The target was the toxin RelE from Bacillota.

Target sequence: MKKYEIEFYEDKKGQSQIVDWIKELDSNPTKENKSTLKKLYYQMERLEYDGTFIGEPLVKQIEGKIWELRPIPNRVFFATLEDNQLILLHQFRKKSQKTPKREIEQAKRELVDWLERKKG

Starting minibinder sequence: DEISPEEKERALREARRALRRFQREGRGLAGRRGSERLAAAIRELRQLIDWYANNKGRSRLSLNIFLRLAARWIEKVRREIAKIRR

In silico complex, binder last:
Amino acid sequence: MKKYEIEFYEDKKGQSQIVDWIKELDSNPTKENKSTLKKLYYQMERLEYDGTFIGEPLVKQIEGKIWELRPIPNRVFFATLEDNQLILLHQFRKKSQKTPKREIEQAKRELVDWLERKKG
Amino acid sequence: DEISPEEKERALREARRALRRFQREGRGLAGRRGSERLAAAIRELRQLIDWYANNKGRSRLSLNIFLRLAARWIEKVRREIAKIRR
């Protein structure tokens, strides 16, 4: 039984980087893109059942409510919300072992933006 | 892991039925405060449906992605309608 609901962040214009990324991968089905989609779908299914309890290596806590999902070599930042909700914020391709600070700051801005507009 | 053409068409037909209902509701709410956001949400749902309809593949992964995104946009449209009617 699925316990968690996954939402996708969208900006003030209603655009979601995650949705655009998924469409791009699906529209250009190279071996790599198909593999990335399979990883993402599997990991989203695991999140829906177990949330962050699935643990490493699939998820890693980054800072506070911000977590990363790891459909390698890509990362998807997401946040835990109340009422068993998870929100996928954005994707980036990780090229080094260190997570770029700018991606973490972007995820924080996206979470704040989402929470403000969801209440408004 | 391929779906039948009938399964794909059924998914599209159900999403299009929801879209037509929302388009009718949206026209009845035109000019109200918040109607621009509602119209944008309805356009986004239509664009998602068109994207999937034009997708040549019939993988189960693509269907599952479409269903998940469609459910999300349907809920978004419902929220915008509810905001206008309060």

All structures and binding changes described here were predicted by a computational model, not observed in experiments.

## Round 1: I65W

The mutation I65W put a bulky aromatic side chain in the binder's third helix. The starting design had no reliable placement on RelE, so the partners of Ile65 were unknown. The variant ranked worse and was dropped. It could not be placed reliably either, leaving no contacts to explain the result.

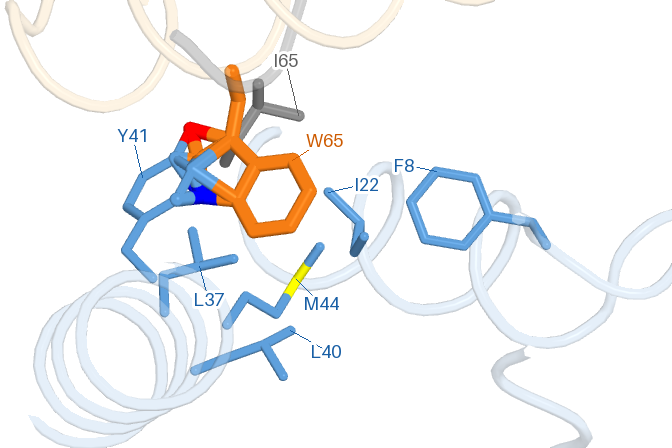
I65W, with the old side chain in gray, the new one in orange, and target residues including Ile22, Tyr41 and Met44 in blue. These views use one predicted model apiece and draw its polar contacts as dashes; some don't hold up in repeat predictions, and the text doesn't count them.

## Round 2: L61R

L61R gave a positive charge to another third-helix position with no known partners. Computed binding stayed about level, and the binding mode remained uncertain. The starting design was kept as the parent sequence.

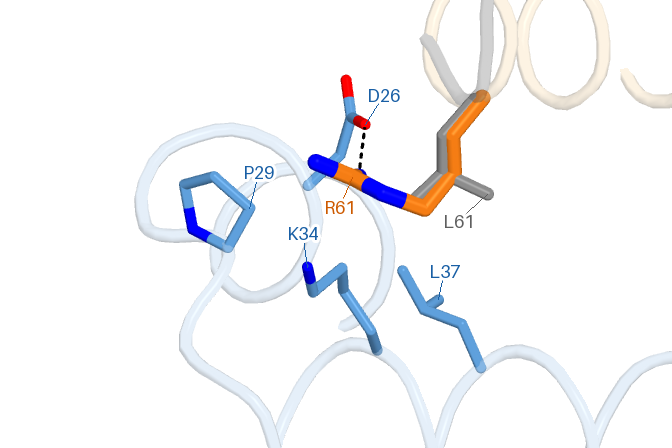
L61R near target Asp26, Pro29, Lys34 and Leu37, with the old binder laid onto the new pose.

## Round 3: R68Y

R68Y exchanged a third-helix arginine, its contacts likewise undefined, for tyrosine. Predicted affinity increased sharply, and the variant became the parent sequence.

The binder now had a defined position, with Tyr68 lying against target Phe8, Tyr41, Met44 and Glu48 and hydrogen bonding to that glutamate. Tyrosine probably suited this patch because its ring could cover nonpolar surface while its hydroxyl satisfied the acidic edge.

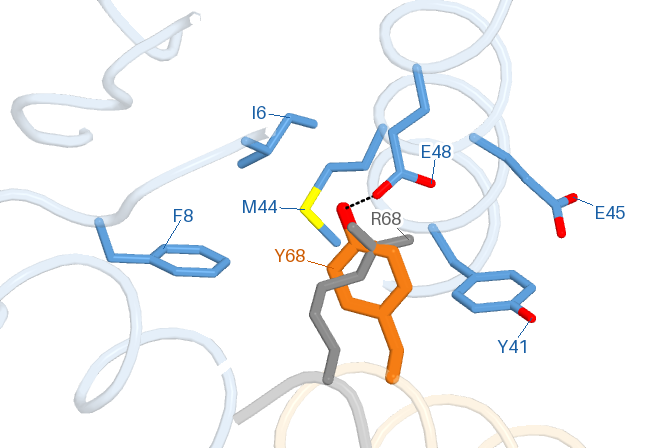
R68Y among target Phe8, Tyr41, Met44 and Glu48.

## Round 4: A40I, G57N, W73H

A40I in the second helix and G57N in a loop altered residues with no lasting target contact. W73H replaced a third-helix tryptophan that rested on target Phe8 and Val19. The combination ranked better, and all three mutations were carried forward.

Asn57 hydrogen bonded to the side chain and backbone of target Asp26 and leaned on Pro29. His73 kept only Val19, while Ile40 grazed the target's Lys12 to Gly14 loop. Elsewhere, binder Arg43 gained a hydrogen bond to the Lys13 backbone, and Leu61 and Leu69 reached target Tyr41 and Val19, respectively. The bonds to Asp26 were a plausible contributor, but no mutation was tested alone.

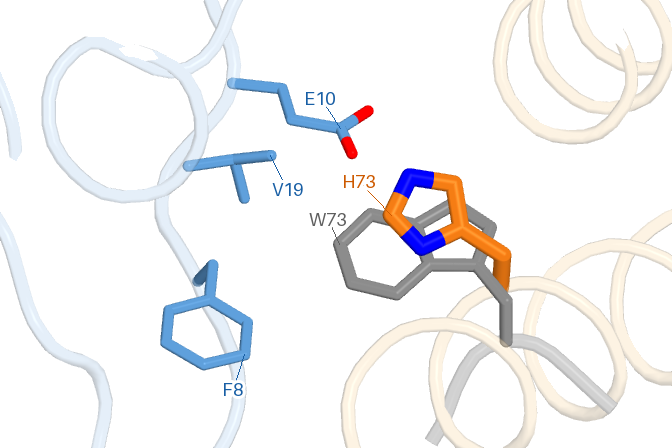
W73H beside target Phe8, Glu10 and Val19.

## Round 5: I40R, N55L, R72K

I40R changed the peripheral Ile40, and N55L removed a loop asparagine hydrogen bonded to target Asp26. R72K shortened a third-helix arginine that touched target Phe8, formed a salt bridge with Glu5 and bonded to the Ile6 backbone. Computed binding went down, so the parent sequence stood.

Arg40 stayed marginal. Leu55 touched target Asp26 and Ser27 without a hydrogen bond, Lys72 kept only the Ile6 bond, and binder Arg43 let go of Lys13. The lost polar interactions may together have caused the decline.

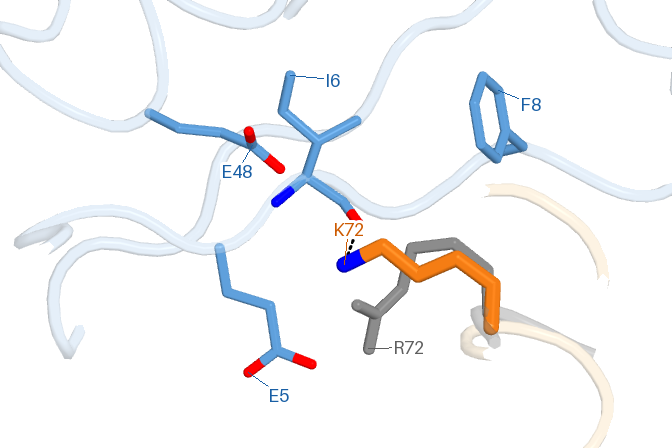
R72K with target Glu5, Ile6, Phe8 and Glu48.

## Round 6: N55R, N57Y, H73I

N55R and N57Y replaced both loop asparagines that bonded to target Asp26, and H73I replaced the histidine on target Val19. This variant was far inferior by the score and was discarded.

Arg55 made a salt bridge with Asp26 and bonded to its backbone, but Tyr57 and Ile73 found no steady partners. The new charge pair apparently could not stand in for the asparagine network and the lost packing, although the blame could not be divided.

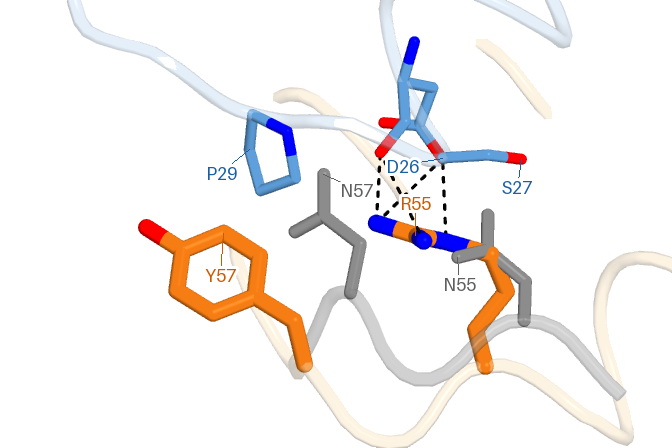
N55R and N57Y near target Asp26, Ser27 and Pro29.

## Round 7: N64A, R72Y

In the third helix, N64A trimmed a residue lying on target Tyr41, and R72Y replaced the arginine that engaged Glu5, Ile6 and Phe8. Predicted affinity hardly moved, and neither mutation was kept.

Ala64 still touched Tyr41. Tyr72 lay along target Glu7 and Phe8 and hydrogen bonded to the Phe8 backbone, while binder Leu69 and Lys76 lost some packing. Gains and losses may have cancelled.

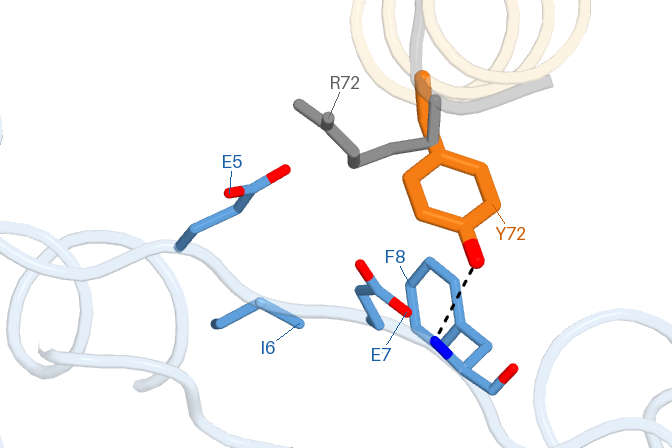
R72Y alongside target Glu5, Ile6, Glu7 and Phe8.

## Round 8: I40L, L61E, H73V

L61E put an acid where leucine had nestled against target Leu37, Lys38 and Tyr41. It came with I40L at the rim and H73V opposite target Val19. The set was expected to hurt binding and was not retained.

Leu40 remained peripheral, Glu61 and Val73 had no stable contacts, and binder Tyr68 lost its hold on target Glu48. A carboxylate is costly to strip of water and probably fitted poorly against Leu37 and Tyr41, even with a lysine nearby, though its effect was not isolated.

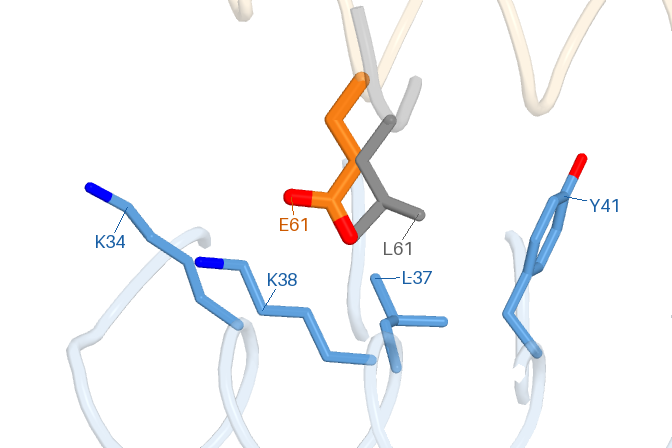
L61E facing target Lys34, Leu37, Lys38 and Tyr41.

## Round 9: E44L

E44L replaced a second-helix glutamate that only brushed target Lys13 and Gly14. The variant ranked about even with the parent sequence, which was retained. Leu44 settled against Gly14, but a glycine in a loop presumably offered little nonpolar surface to bury.

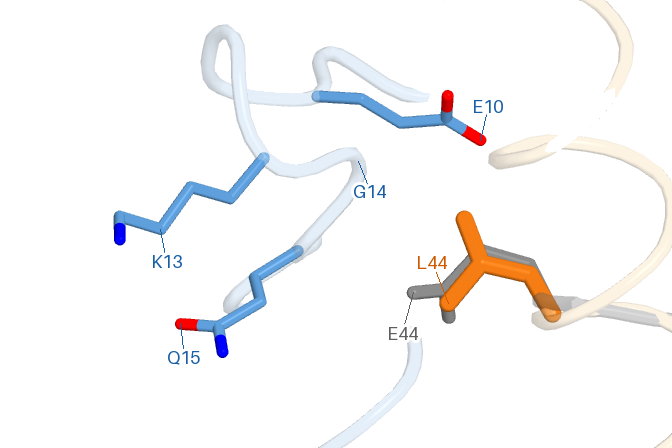
E44L near target Glu10, Lys13, Gly14 and Gln15.

## Round 10: N64L, R72S, I81M

Three third-helix mutations came together: N64L opposite target Tyr41, R72S at the arginine spanning Glu5, Ile6 and Phe8, and I81M at a position without regular contact. Computed binding was essentially unchanged, and none was adopted.

Leu64 kept Tyr41, Ser72 touched only Phe8, and Met81 stayed unengaged. The result suggested that the arginine's salt bridge to Glu5 was dispensable, unless another mutation compensated.

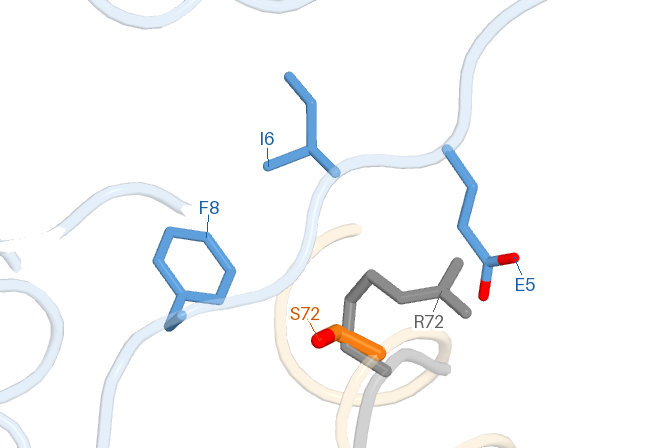
R72S with target Glu5, Ile6 and Phe8.

## Round 11: S62K, I65M, K76Y

Also in the third helix, S62K replaced a serine hydrogen bonded to target Asp26, I65M an isoleucine against Tyr41, and K76Y a lysine paired with Glu10. Predicted affinity decreased steeply, and the parent sequence was kept.

The variant could not be positioned with confidence, so its contacts were unknown. Removing the established partners of Asp26 and Glu10 at once was one possible cause.

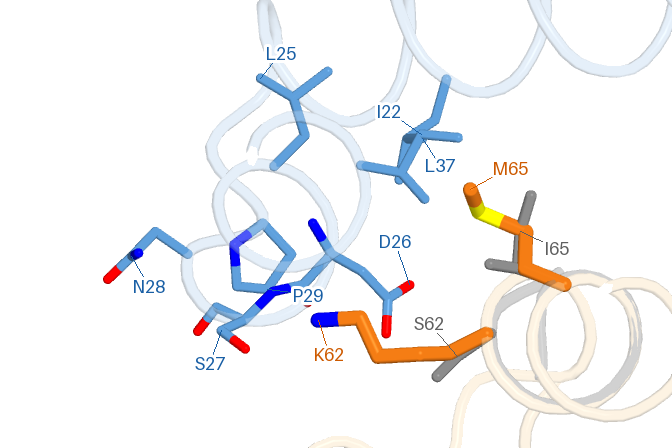
I65M and S62K near target Ile22, Asp26 and Leu37, with the variant laid onto the earlier design's pose.

## Round 12: Y68L

Y68L removed the ring that covered target Phe8, Met44 and Glu48, along with the hydroxyl bonded to Glu48. The variant ranked worse, and Tyr68 stayed.

Leu68 touched target Tyr41 and Met44 but neither Phe8 nor Glu48. Hydrophobicity alone therefore seemed insufficient here: the reach and polar tip of tyrosine probably mattered too.

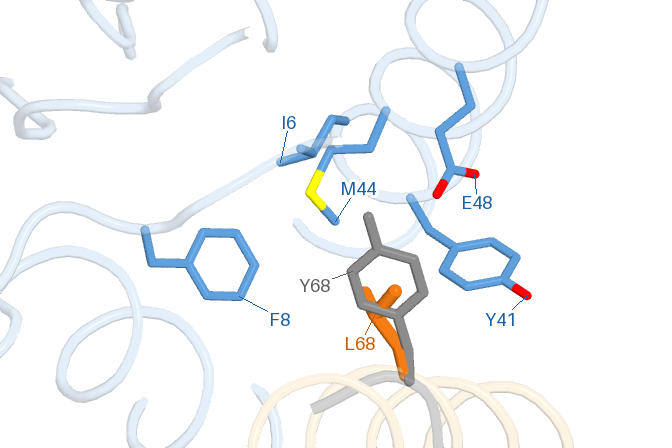
Y68L among target Phe8, Tyr41, Met44 and Glu48.

## Round 13: N55K

N55K swapped a neutral hydrogen-bond partner of target Asp26 for a positively charged one. Computed binding went down by a large margin, and the mutation was rejected.

Lys55 did form a salt bridge with Asp26, as Arg55 had in round 6. Exposed charge pairs often yield little, and ordering a long side chain costs entropy. The likely preference was for a short, well-aimed hydrogen-bond donor, which leucine in round 5 could not supply either.

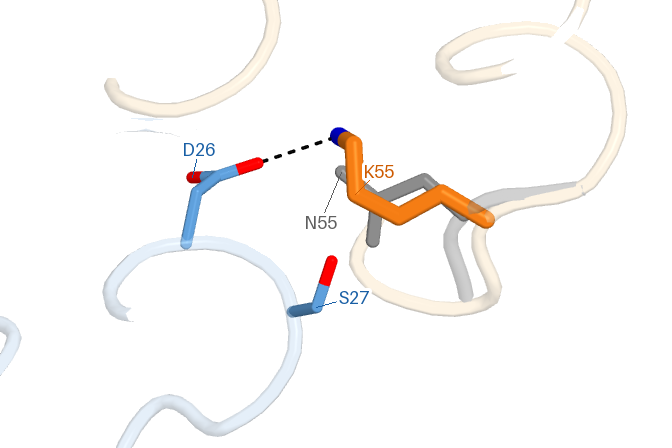
N55K beside target Asp26 and Ser27.

## Round 14: I65M, R72W

I65M changed the isoleucine on target Tyr41, and R72W changed the arginine along Glu5, Ile6 and Phe8. The pair was about equal by the score, leaving the parent sequence in place.

Met65 spread across target Ile22, Leu37, Tyr41 and Met44, while Trp72 covered Phe8 and Glu10 and hydrogen bonded to Glu7. The contacts did not explain why this broader packing brought no advantage.

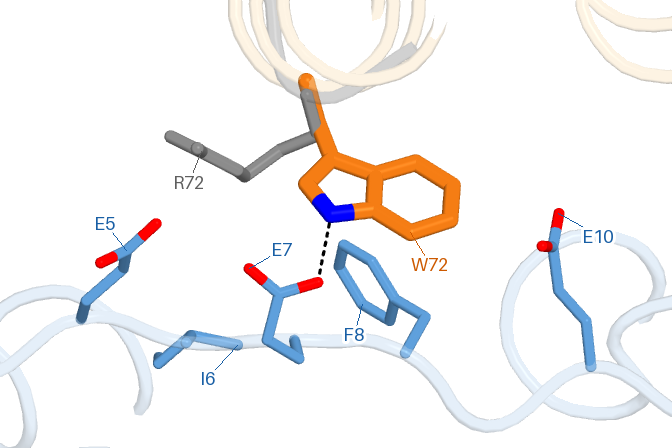
R72W with target Glu5, Glu7, Phe8 and Glu10.

## Round 15: E44N, R72Y

E44N replaced the glutamate skimming target Lys13 and Gly14, and R72Y again replaced the arginine at Glu5, Ile6 and Phe8. Predicted affinity increased, and both mutations entered the parent sequence.

Asn44 hydrogen bonded to the Gly14 backbone. Tyr72 once more lay on Glu7 and Phe8 and bonded to the Phe8 backbone, while binder Tyr68, Leu69 and Lys76 gave up some packing. Since R72Y had been neutral alongside N64A, either Asn44 helped, alone or with Tyr72, or Ala64 had masked a benefit.

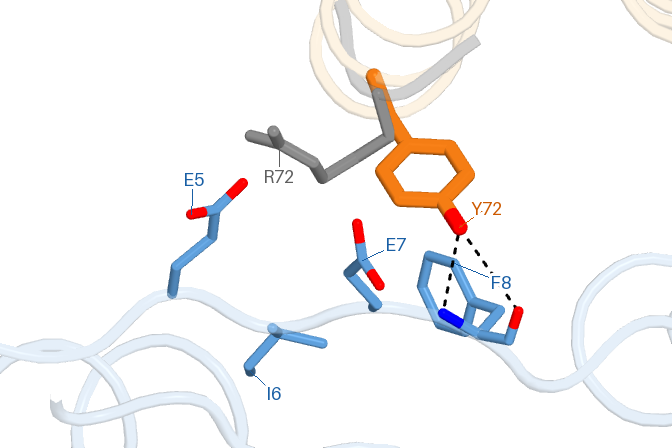
R72Y next to target Glu5, Ile6, Glu7 and Phe8.

## Round 16: W51E

W51E replaced a second-helix tryptophan that rested on target Lys23 and Asp26 and hydrogen bonded to Ser27. It was expected neither to help nor to hurt, and Trp51 was kept. Glu51 formed a salt bridge with Lys23, which perhaps offset the loss of the ring's contacts.

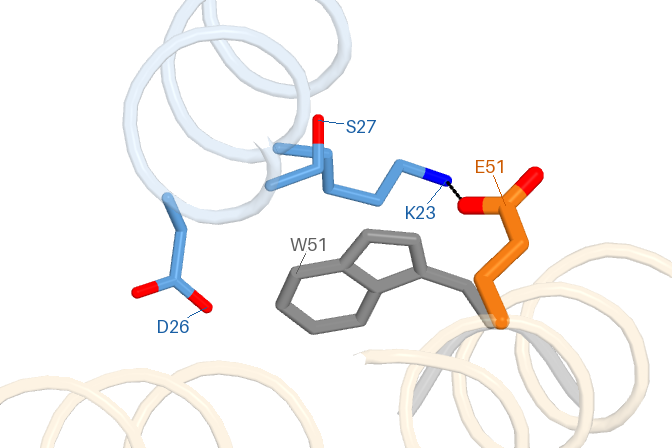
W51E near target Lys23, Asp26 and Ser27.

## What the predictions favored

The best design came from round 15 and ranked far better than the start, with a confidently modelled interface. It carried A40I, E44N, G57N, R68Y, R72Y and W73H.

Final sequence: DEISPEEKERALREARRALRRFQREGRGLAGRRGSERLAIAIRNLRQLIDWYANNKNRSRLSLNIFLYLAAYHIEKVRREIAKIRR

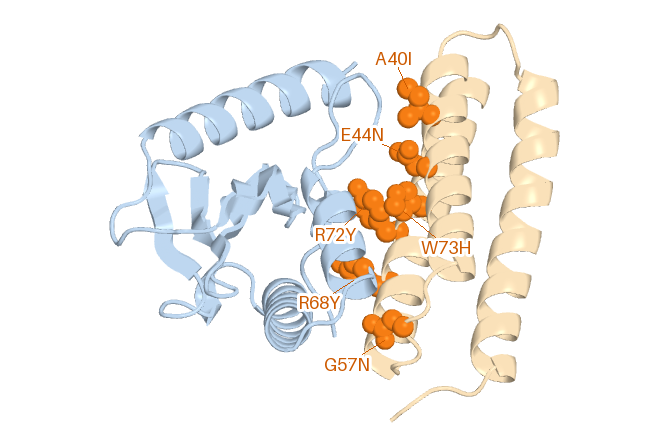
The final complex, with the target in pale blue, the binder in pale orange, and side chains that differ from the start as orange spheres.

The clearest predicted preferences were for tyrosine at binder position 68, spanning target Phe8 and Glu48, and asparagine at 55, bonded to target Asp26. Binder Asn57 and Ser62 completed a cluster of short polar side chains around that aspartate, while the nonpolar Leu61, Ile65 and Leu69 covered target Leu37, Tyr41, Phe8 and Val19.

With less certainty, because they came from combined mutations, the predictions favored backbone hydrogen bonds from binder Asn44 and Tyr72, and keeping Lys76 opposite target Glu10. Positions 51, 64 and 72 tolerated quite different side chains. The predictions argued against leucine at 68, long positive side chains around Asp26 and, more tentatively, an acid at 61 or a branched aliphatic residue in place of His73.